Designing a minibinder against a bacterial DUF4440 domain-containing protein

A tryptophan was the only aromatic residue in the binding site on this target, a bacterial DUF4440 domain-containing protein. Beside it ran a helical stretch of mostly small or nonpolar residues, with charged loops nearby.

Target sequence: MRSTLSLTCVLLATACAGGSAPPAGLSAEDVAAIKRTERNWVQAMLAGDWSAGAAIHTPDAVRMPPNAPDVRGRAAILTALPQYGKPTAFTLESPEIDGRGDLAYAWERVSYTSSKLVITGRGLVIFRKQPDGSWLADRVIWNSDQPLPK

Starting minibinder, 89 residues: MRFKFPDGPVDDDDFDYYLNDFLREGSALLSDLDDPDNVEEALKLIEDFSKFLDKNPDHPDADEWKKYAKEVRKVVLEDPERRRRRRRR

The two are predicted to dock like this:
Amino acid sequence: MRSTLSLTCVLLATACAGGSAPPAGLSAEDVAAIKRTERNWVQAMLAGDWSAGAAIHTPDAVRMPPNAPDVRGRAAILTALPQYGKPTAFTLESPEIDGRGDLAYAWERVSYTSSKLVITGRGLVIFRKQPDGSWLADRVIWNSDQPLPK
Amino acid sequence: MRFKFPDGPVDDDDFDYYLNDFLREGSALLSDLDDPDNVEEALKLIEDFSKFLDKNPDHPDADEWKKYAKEVRKVVLEDPERRRRRRRR
């Protein structure tokens, strides 16, 4: 009496993991890894650690600032980040993180204050999962809530 | 030719002025490393920035910017191998 019911339950549990469901969203571990990358980004900029700030981006990442040319690739990003200035205040919230497989997006609300830049706004970040399980920023675009200069 | 650092030490306001010029020109050149003229120009700009930093050793941030300049150069030199590997795939 021990064999048929146990085998059926094991097989059904294994089959149900992937067979009939729509493609799964991010796991809790994926979301946690994305949030770790976001925290590392905030910490790097607050410290003025431009190398650490560039490192949260993929090698071919593109940053798309408002009213300015694209910054393409990790080398250019490393050179661009000090132009923002070391912030005295930097907060970042991601009320929406979603994705599938090795691709995710985050809607971010940002506040950044330095001697060179004051911005409050929102952004959209495309993240890509790396072979080691970390998630890096691959495309970054944001807008400012500030009025255009006169 | 395109952009020149001064031959001697400068005060802190001028240091920030030339630093910002380096950062602006560097990020523009480095955004198109598929162009080998931009790679060569970027490496020259980084070398000239390093020489400028050497002429300003008393600036409180000079040592930090020297470490940064070495990191920028390292990333620039690694980028051509990464692009070559991508083309093979």
């Amino acid at each position: 009496m021990r064999s048929t019911l146990s085998l059926t339950c094991v097989l059904l549990a294994t089959a149900c993991a992937g067979g009939s469901a729509p493609p799964a969203g991010l796991s809790a571990e994926d979301v946690a890894a994305i949030k770790r990358t976001e925290r590392n980004w905030v910490q790097a900029m607050l410290a003025g650690d431009w190398s650490a700030g560039a490192a949260i981006h993929t090698p071919d990442a593109v940053r798309m600032p408002p009213n300015a040319p694209d910054v393409r690739g990790r080398a250019a990003i490393l050179t661009a980040l000090p132009q923002y200035g070391k912030p005295t205040a930097f907060t970042l919230e991601s009320p929406e993180i979603d994705g599938r497989g090795d691709l995710a997006y985050a809607w971010e609300r940002v506040s950044y204050t330095s001697s060179k830049l004051v911005i409050t706004g929102r952004g959209l970040v495309i993240f890509r999962k790396q072979p080691d399980g970390s998630w890096l920023a691959d495309r970054v675009i944001w807008n400012s809530d500030q009025p255009l200069p006169k | 030719m395109r952009f020149k650092f001064p031959d001697g030490p400068v005060d802190d306001d001028d240091f920030d002025y030339y630093l910002n010029d380096f950062l602006r020109e560097g990020s523009a050149l480095l955004s198109d490393l598929d162009d080998p003229d931009n790679v060569e120009e970027a490496l020259k700009l980084i070398e000239d920035f390093s020489k400028f930093l050497d002429k300003n050793p008393d600036h409180p941030d000079a040592d930090e910017w020297k470490k940064y300049a070495k990191e920028v150069r390292k990333v620039v030199l690694e980028d051509p191998e990464r692009r070559r590997r991508r083309r093979r795939r």

Every effect described here rests on a computed assessment of a predicted structure, with nothing measured.

The starting binder met the target with two helices. Helix 1 presented Asn20, Leu23, Ser27, Leu30 and Ser31, while helix 3 presented Trp65, Tyr68, Glu71, Val72 and Val75. Each design was made from the best design so far and compared with it.

1. With p.Asn20Arg, predicted binding was weaker. Binder Asn20, in helix 1, had hydrogen-bonded to target Lys116. Arginine would put a positive charge near that lysine and could not accept its hydrogen bond, a plausible cause, although the variant could not be placed reliably. Asn20 stayed.

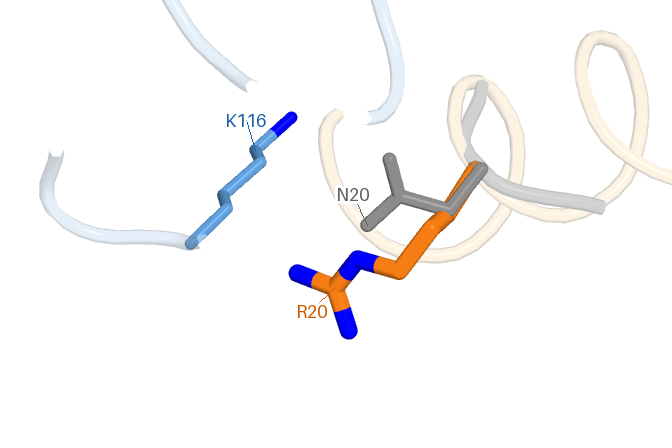
The p.Asn20Arg swap near target Lys116, with the old side chain gray, the new one orange and the target's residue blue. These views use one predicted model apiece and draw its polar contacts as dashes; the description keeps to bonds found in a majority of the models.

2. Computed binding went down with p.Val76Tyr. Binder Val76, in helix 3, had only grazed target Ala75, and tyrosine found no lasting partner. Binder Tyr68 gained a hydrogen bond to the backbone of target Thr79, so the contacts did not readily explain the decline. The swap was dropped.

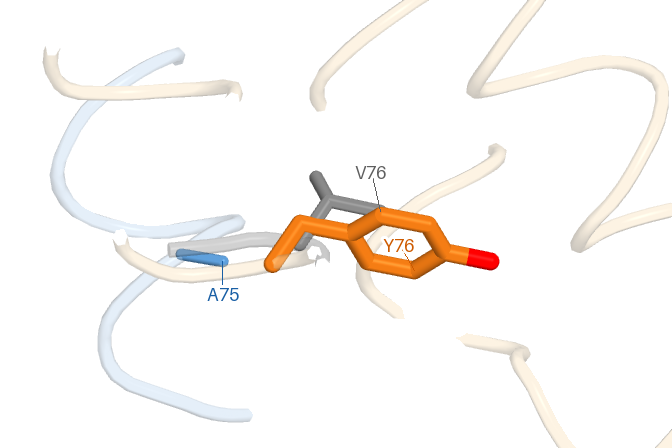
The p.Val76Tyr swap beside target Ala75.

3. The pair p.Tyr68Phe/p.Val75Ala made predicted binding much weaker. In helix 3, binder Tyr68 had rested against target Trp50, Leu78 and Pro82 and hydrogen-bonded to the Leu78 backbone, while binder Val75 had touched target Arg74 and Ala75. The swaps removed a hydroxyl and some nonpolar bulk, but the resulting complex was uncertain and neither could be blamed individually. The pair was discarded.

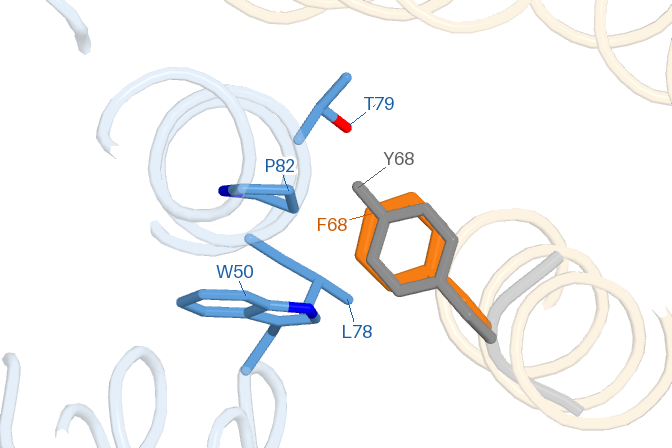
The p.Tyr68Phe swap laid onto the earlier design's pose, with target Trp50, Leu78, Thr79 and Pro82.

4. After p.Leu23Arg, computed binding went down sharply. Binder Leu23, in helix 1, had lain against target Pro82 and Gln83, with its backbone hydrogen-bonded to Gln83. No trustworthy arrangement emerged for arginine. A long, charged side chain was probably a poor substitute for leucine against the nonpolar proline ring, and Leu23 was retained.

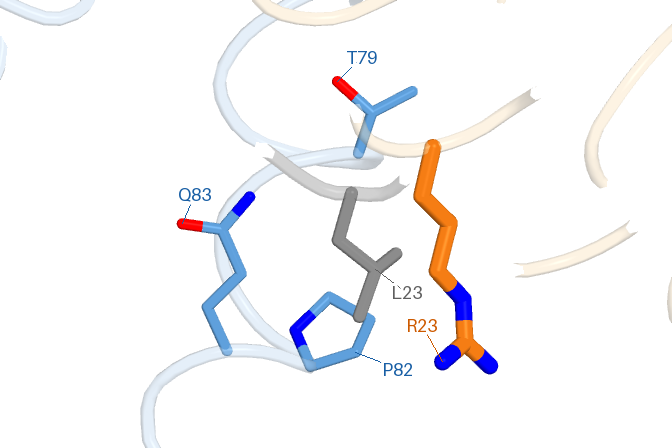
The p.Leu23Arg swap with target Thr79, Pro82 and Gln83.

5. Predicted binding was far weaker with p.Trp65Met. Binder Trp65, in helix 3, had also leaned on target Pro82. Aromatic faces pair well with proline rings, and flexible methionine presumably could not supply the same broad surface, though its position was too uncertain to tell. Tryptophan stayed.

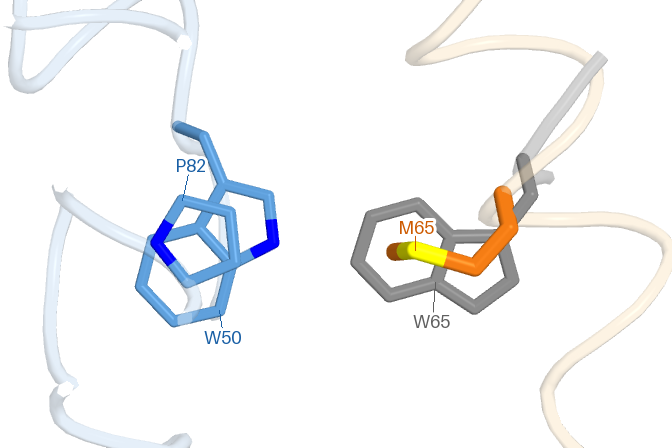
The p.Trp65Met swap near target Trp50 and Pro82.

6. With p.Ser31Thr, computed binding went up. At this helix 1 position, both serine and threonine touched target Arg72 and hydrogen-bonded to its backbone, so the contacts alone did not explain the gain. Threonine's extra methyl may have filled a little space or steadied the hydroxyl. This became the best design so far.

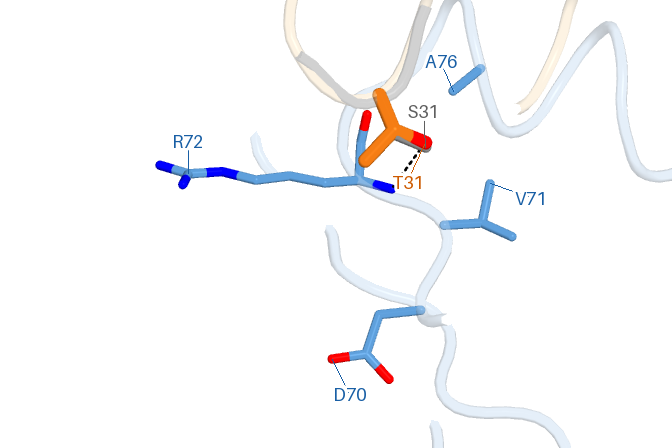
The p.Ser31Thr swap with target Asp70, Val71, Arg72 and Ala76.

7. The single swap p.Val75Ala gave stronger predicted binding. The binder's new alanine still touched target Ala75 but no longer reached Arg74. Elsewhere, the backbone of binder Ser27 gained a hydrogen bond to target Thr79, binder Val72 met that same threonine, and binder Pro80 met target Pro59. A smaller side chain may have let the binder settle closer. The swap was carried forward, having fared differently here, with binder Thr31 and Tyr68, than in design 3.

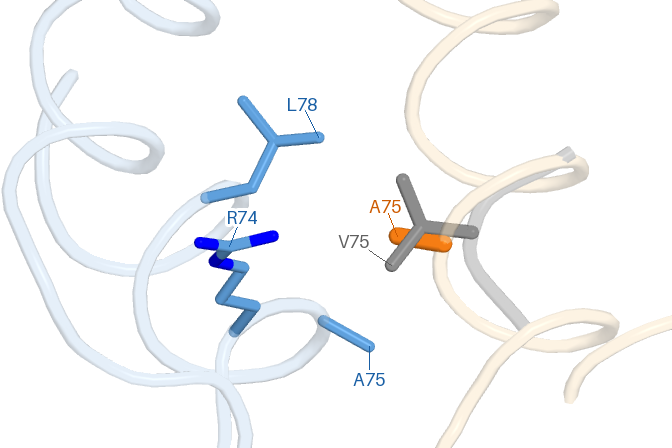
The binder's p.Val75Ala swap facing target Arg74, Ala75 and Leu78.

8. For p.Tyr68Lys, computed binding went down steeply. The ring of binder Tyr68 had covered target Trp50, Leu78 and Pro82, alongside its hydrogen bond to the Leu78 backbone. The lysine variant had no dependable placement, but trading a flat ring for a flexible, charged chain likely suited this nonpolar patch poorly. It was set aside.

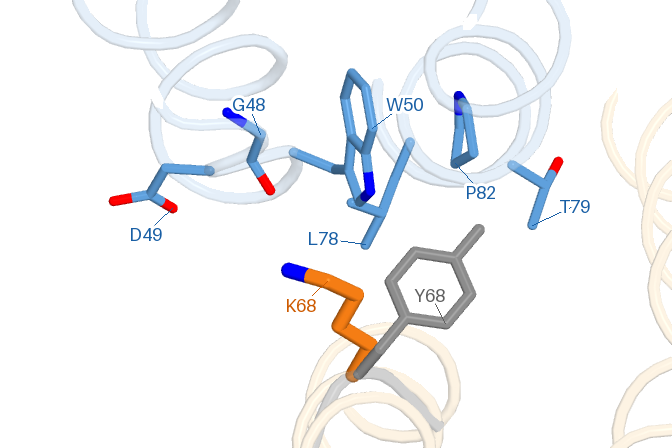
The p.Tyr68Lys swap laid onto the earlier design's pose, with target residues including Trp50, Leu78 and Pro82.

9. Together, p.Arg24His/p.Thr31Glu left predicted binding weaker. Binder position 24, in helix 1, only brushed target Gln83 with either residue. Binder Glu31 kept a hydrogen bond to the target Arg72 backbone but rested on Ala76 instead of Arg72. Binder Ser27 lost its packing against target Thr79 and Ala80 and its hydrogen bond to Gln83. The longer glutamate may have displaced helix 1, though its effect was not isolated. Neither swap was kept.

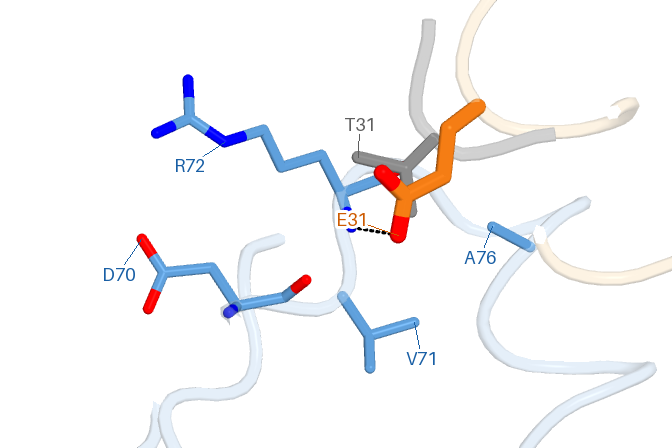
The p.Thr31Glu swap with target Asp70, Val71, Arg72 and Ala76.

10. Predicted binding became weaker with p.Leu30Val. Binder Leu30, in helix 1, had spanned target Ala75, Ala76 and Thr79, and the shorter valine fell short of Ala75. Binder Leu23 also stopped packing against target Gln83, and binder Ser27 lost its packing and backbone hydrogen bond with target Thr79. Leucine's reach seemed to help seat the surrounding helix, and it stayed.

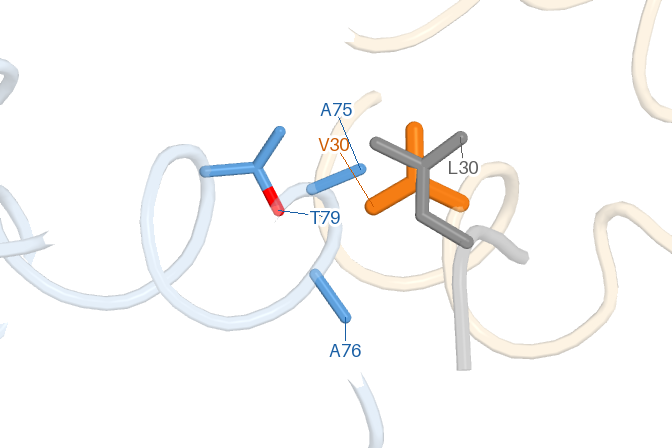
The p.Leu30Val swap against target Ala75, Ala76 and Thr79.

11. With p.Leu30Trp/p.Val76Phe, computed binding went down a long way. Binder Trp30 kept only target Thr79 of leucine's partners. New contacts did form: binder Phe76 with target Ala75 and Thr79, binder Leu33 with target Ala76, and a hydrogen bond from binder Tyr68 to the Thr79 backbone. However, binder Leu23 lost its hold on target Gln83, and the binder Ser27 backbone lost its bond to Thr79. The added bulk may have levered helix 1 out of position. Both swaps were dropped.

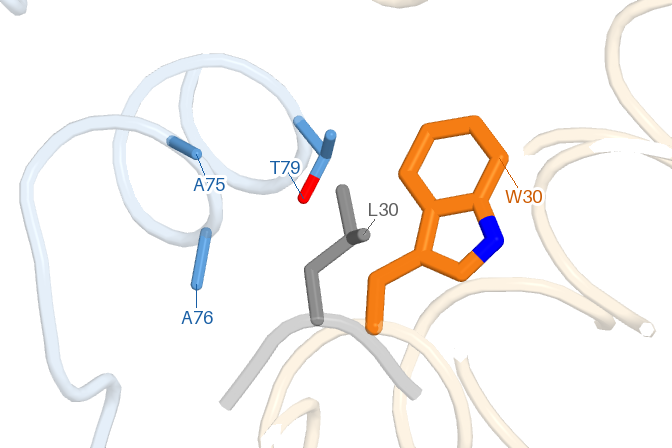
The p.Leu30Trp swap with target Ala75, Ala76 and Thr79.

12. The design carrying p.Thr31Trp/p.Arg84His had much weaker predicted binding. Binder Trp31 lay against target Asp70, giving up threonine's packing and hydrogen bond with Arg72. In helix 4, binder Arg84 had formed a salt bridge with target Asp60, whereas the shorter, mostly neutral histidine made no persistent contact. The binder Leu23 backbone also lost its bond to target Gln83, and binder Ser27 no longer nestled against target Thr79 and Ala80. Either swap could have been responsible, and neither was retained.

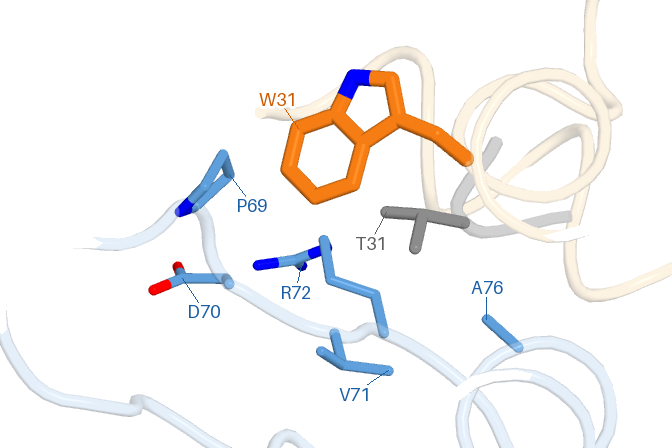
The p.Thr31Trp swap near target residues including Asp70, Val71 and Arg72.

13. Computed binding went up with p.Arg24Gln/p.Ser27Thr. Binder Gln24, like arginine, only skimmed target Gln83. Binder Thr27 preserved serine's hydrogen bonds to target Thr79 and Gln83, added side-chain bonds to Thr79 and the Ala80 backbone, and shifted its packing to Val71. A hydroxyl paired with a methyl appeared to suit this partly polar spot, although the two swaps were not separated. Both went into the best design so far.

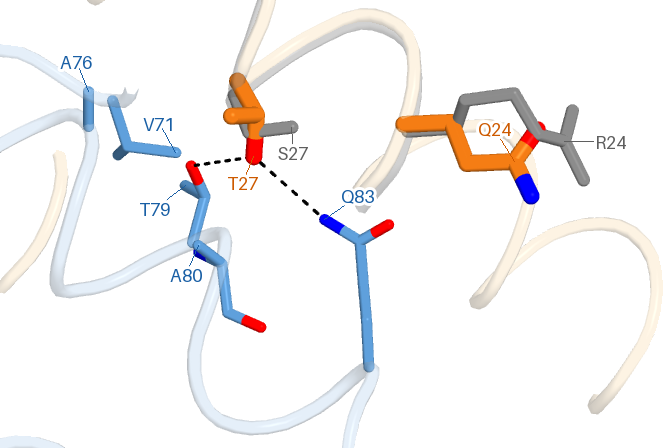
The p.Arg24Gln/p.Ser27Thr swaps with target Val71, Thr79, Ala80 and Gln83.

14. With p.Tyr68Phe/p.Arg82Tyr, predicted binding was stronger. Binder Phe68 gave up the hydrogen bond to the target Leu78 backbone but still covered Trp50, Leu78 and Pro82, and now Thr79 too. Binder position 82, in helix 4, had no consistent target contact before or after, though a contribution could not be excluded. The ring at 68 thus seemed more important than its hydroxyl. Both swaps were kept, so the pair from design 3 was now present in a different background; the contacts did not explain its contrasting fate.

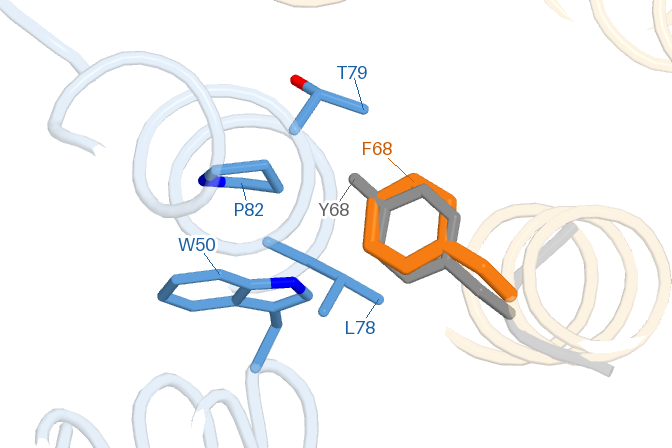
The p.Tyr68Phe swap with target Trp50, Leu78, Thr79 and Pro82.

15. The combination p.Gln24Ser/p.Thr27Val sent computed binding down. Binder Ser24 gained a hydrogen bond to target Gln83. Binder Val27 touched target Val71, Thr79 and Ala80 but made none of threonine's hydrogen bonds. The binder Leu23 backbone lost its bond to Gln83, and binder Phe68 and Val72 parted from Thr79. Since valine resembles threonine in shape, the missing hydroxyl was the likelier cause, though unproven in a double swap. The pair was discarded.

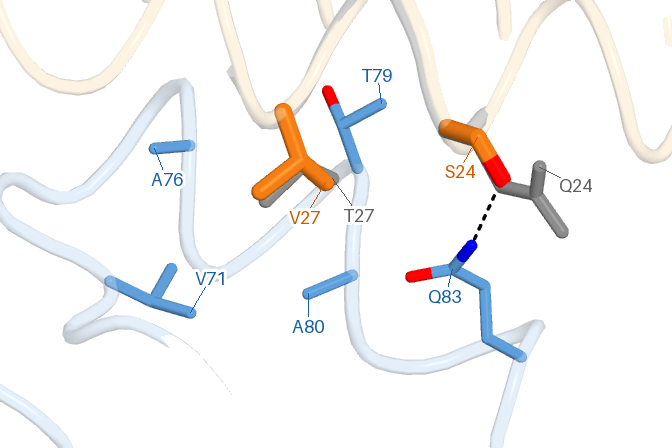
The p.Gln24Ser/p.Thr27Val swaps with target Val71, Thr79, Ala80 and Gln83.

16. After p.Glu40Lys, predicted binding was essentially unchanged. Binder position 40 sat in helix 2, where neither glutamate nor lysine engaged the target steadily, which probably explained why reversing the charge mattered so little. Glu40 stayed.

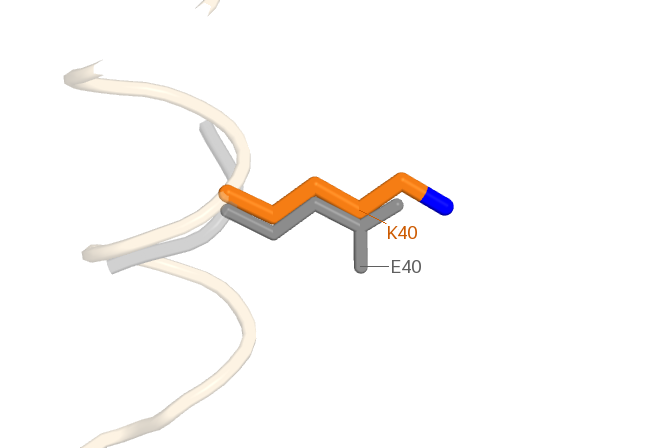
The p.Glu40Lys swap, with no target residue close enough to be drawn.

The best overall was design 14, carrying p.Arg24Gln/p.Ser27Thr/p.Ser31Thr/p.Tyr68Phe/p.Val75Ala/p.Arg82Tyr. Its predicted binding was far stronger than the starting binder's, and its interface was modelled with confidence.

Final sequence: MRFKFPDGPVDDDDFDYYLNDFLQEGTALLTDLDDPDNVEEALKLIEDFSKFLDKNPDHPDADEWKKFAKEVRKAVLEDPEYRRRRRRR

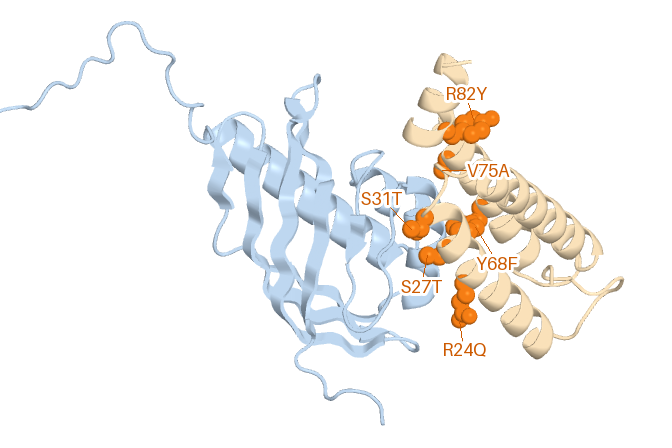
The whole final complex, with the target pale blue, the binder pale orange and the side chains that differ from the start as orange spheres.

On binder helix 1, the predictions favored leucines alternating with small hydroxyl-bearing residues. Leu23 covered target Pro82 and its neighbors, and Leu30 covered target Ala75, Ala76 and Thr79. Binder Thr27 hydrogen-bonded to target Thr79, Ala80 and Gln83, and binder Thr31 to the target Arg72 backbone. On helix 3, they favored aromatic rings, with Trp65 against target Pro82 and Phe68 across the patch beside target Trp50, supported by nonpolar binder Val72 and a small alanine at 75. The final model also paired binder Asp79 and Glu81 with target Arg72 in salt bridges and set binder Pro80 against target Pro59 and Asp60, although no swap tested those three positions or Val72.

The predictions argued against positive charges at binder positions 20, 23 and 68, methionine at 65, valine at 30 and tyrosine at 76. Paired swaps suggested, less firmly, avoiding bulky rings at 30 and 31, glutamate at 31 and loss of the hydroxyl at 27. Overall, they favored a snug fit that preserved helix 1's hydrogen bonds, with each swap judged in the sequence that carried it.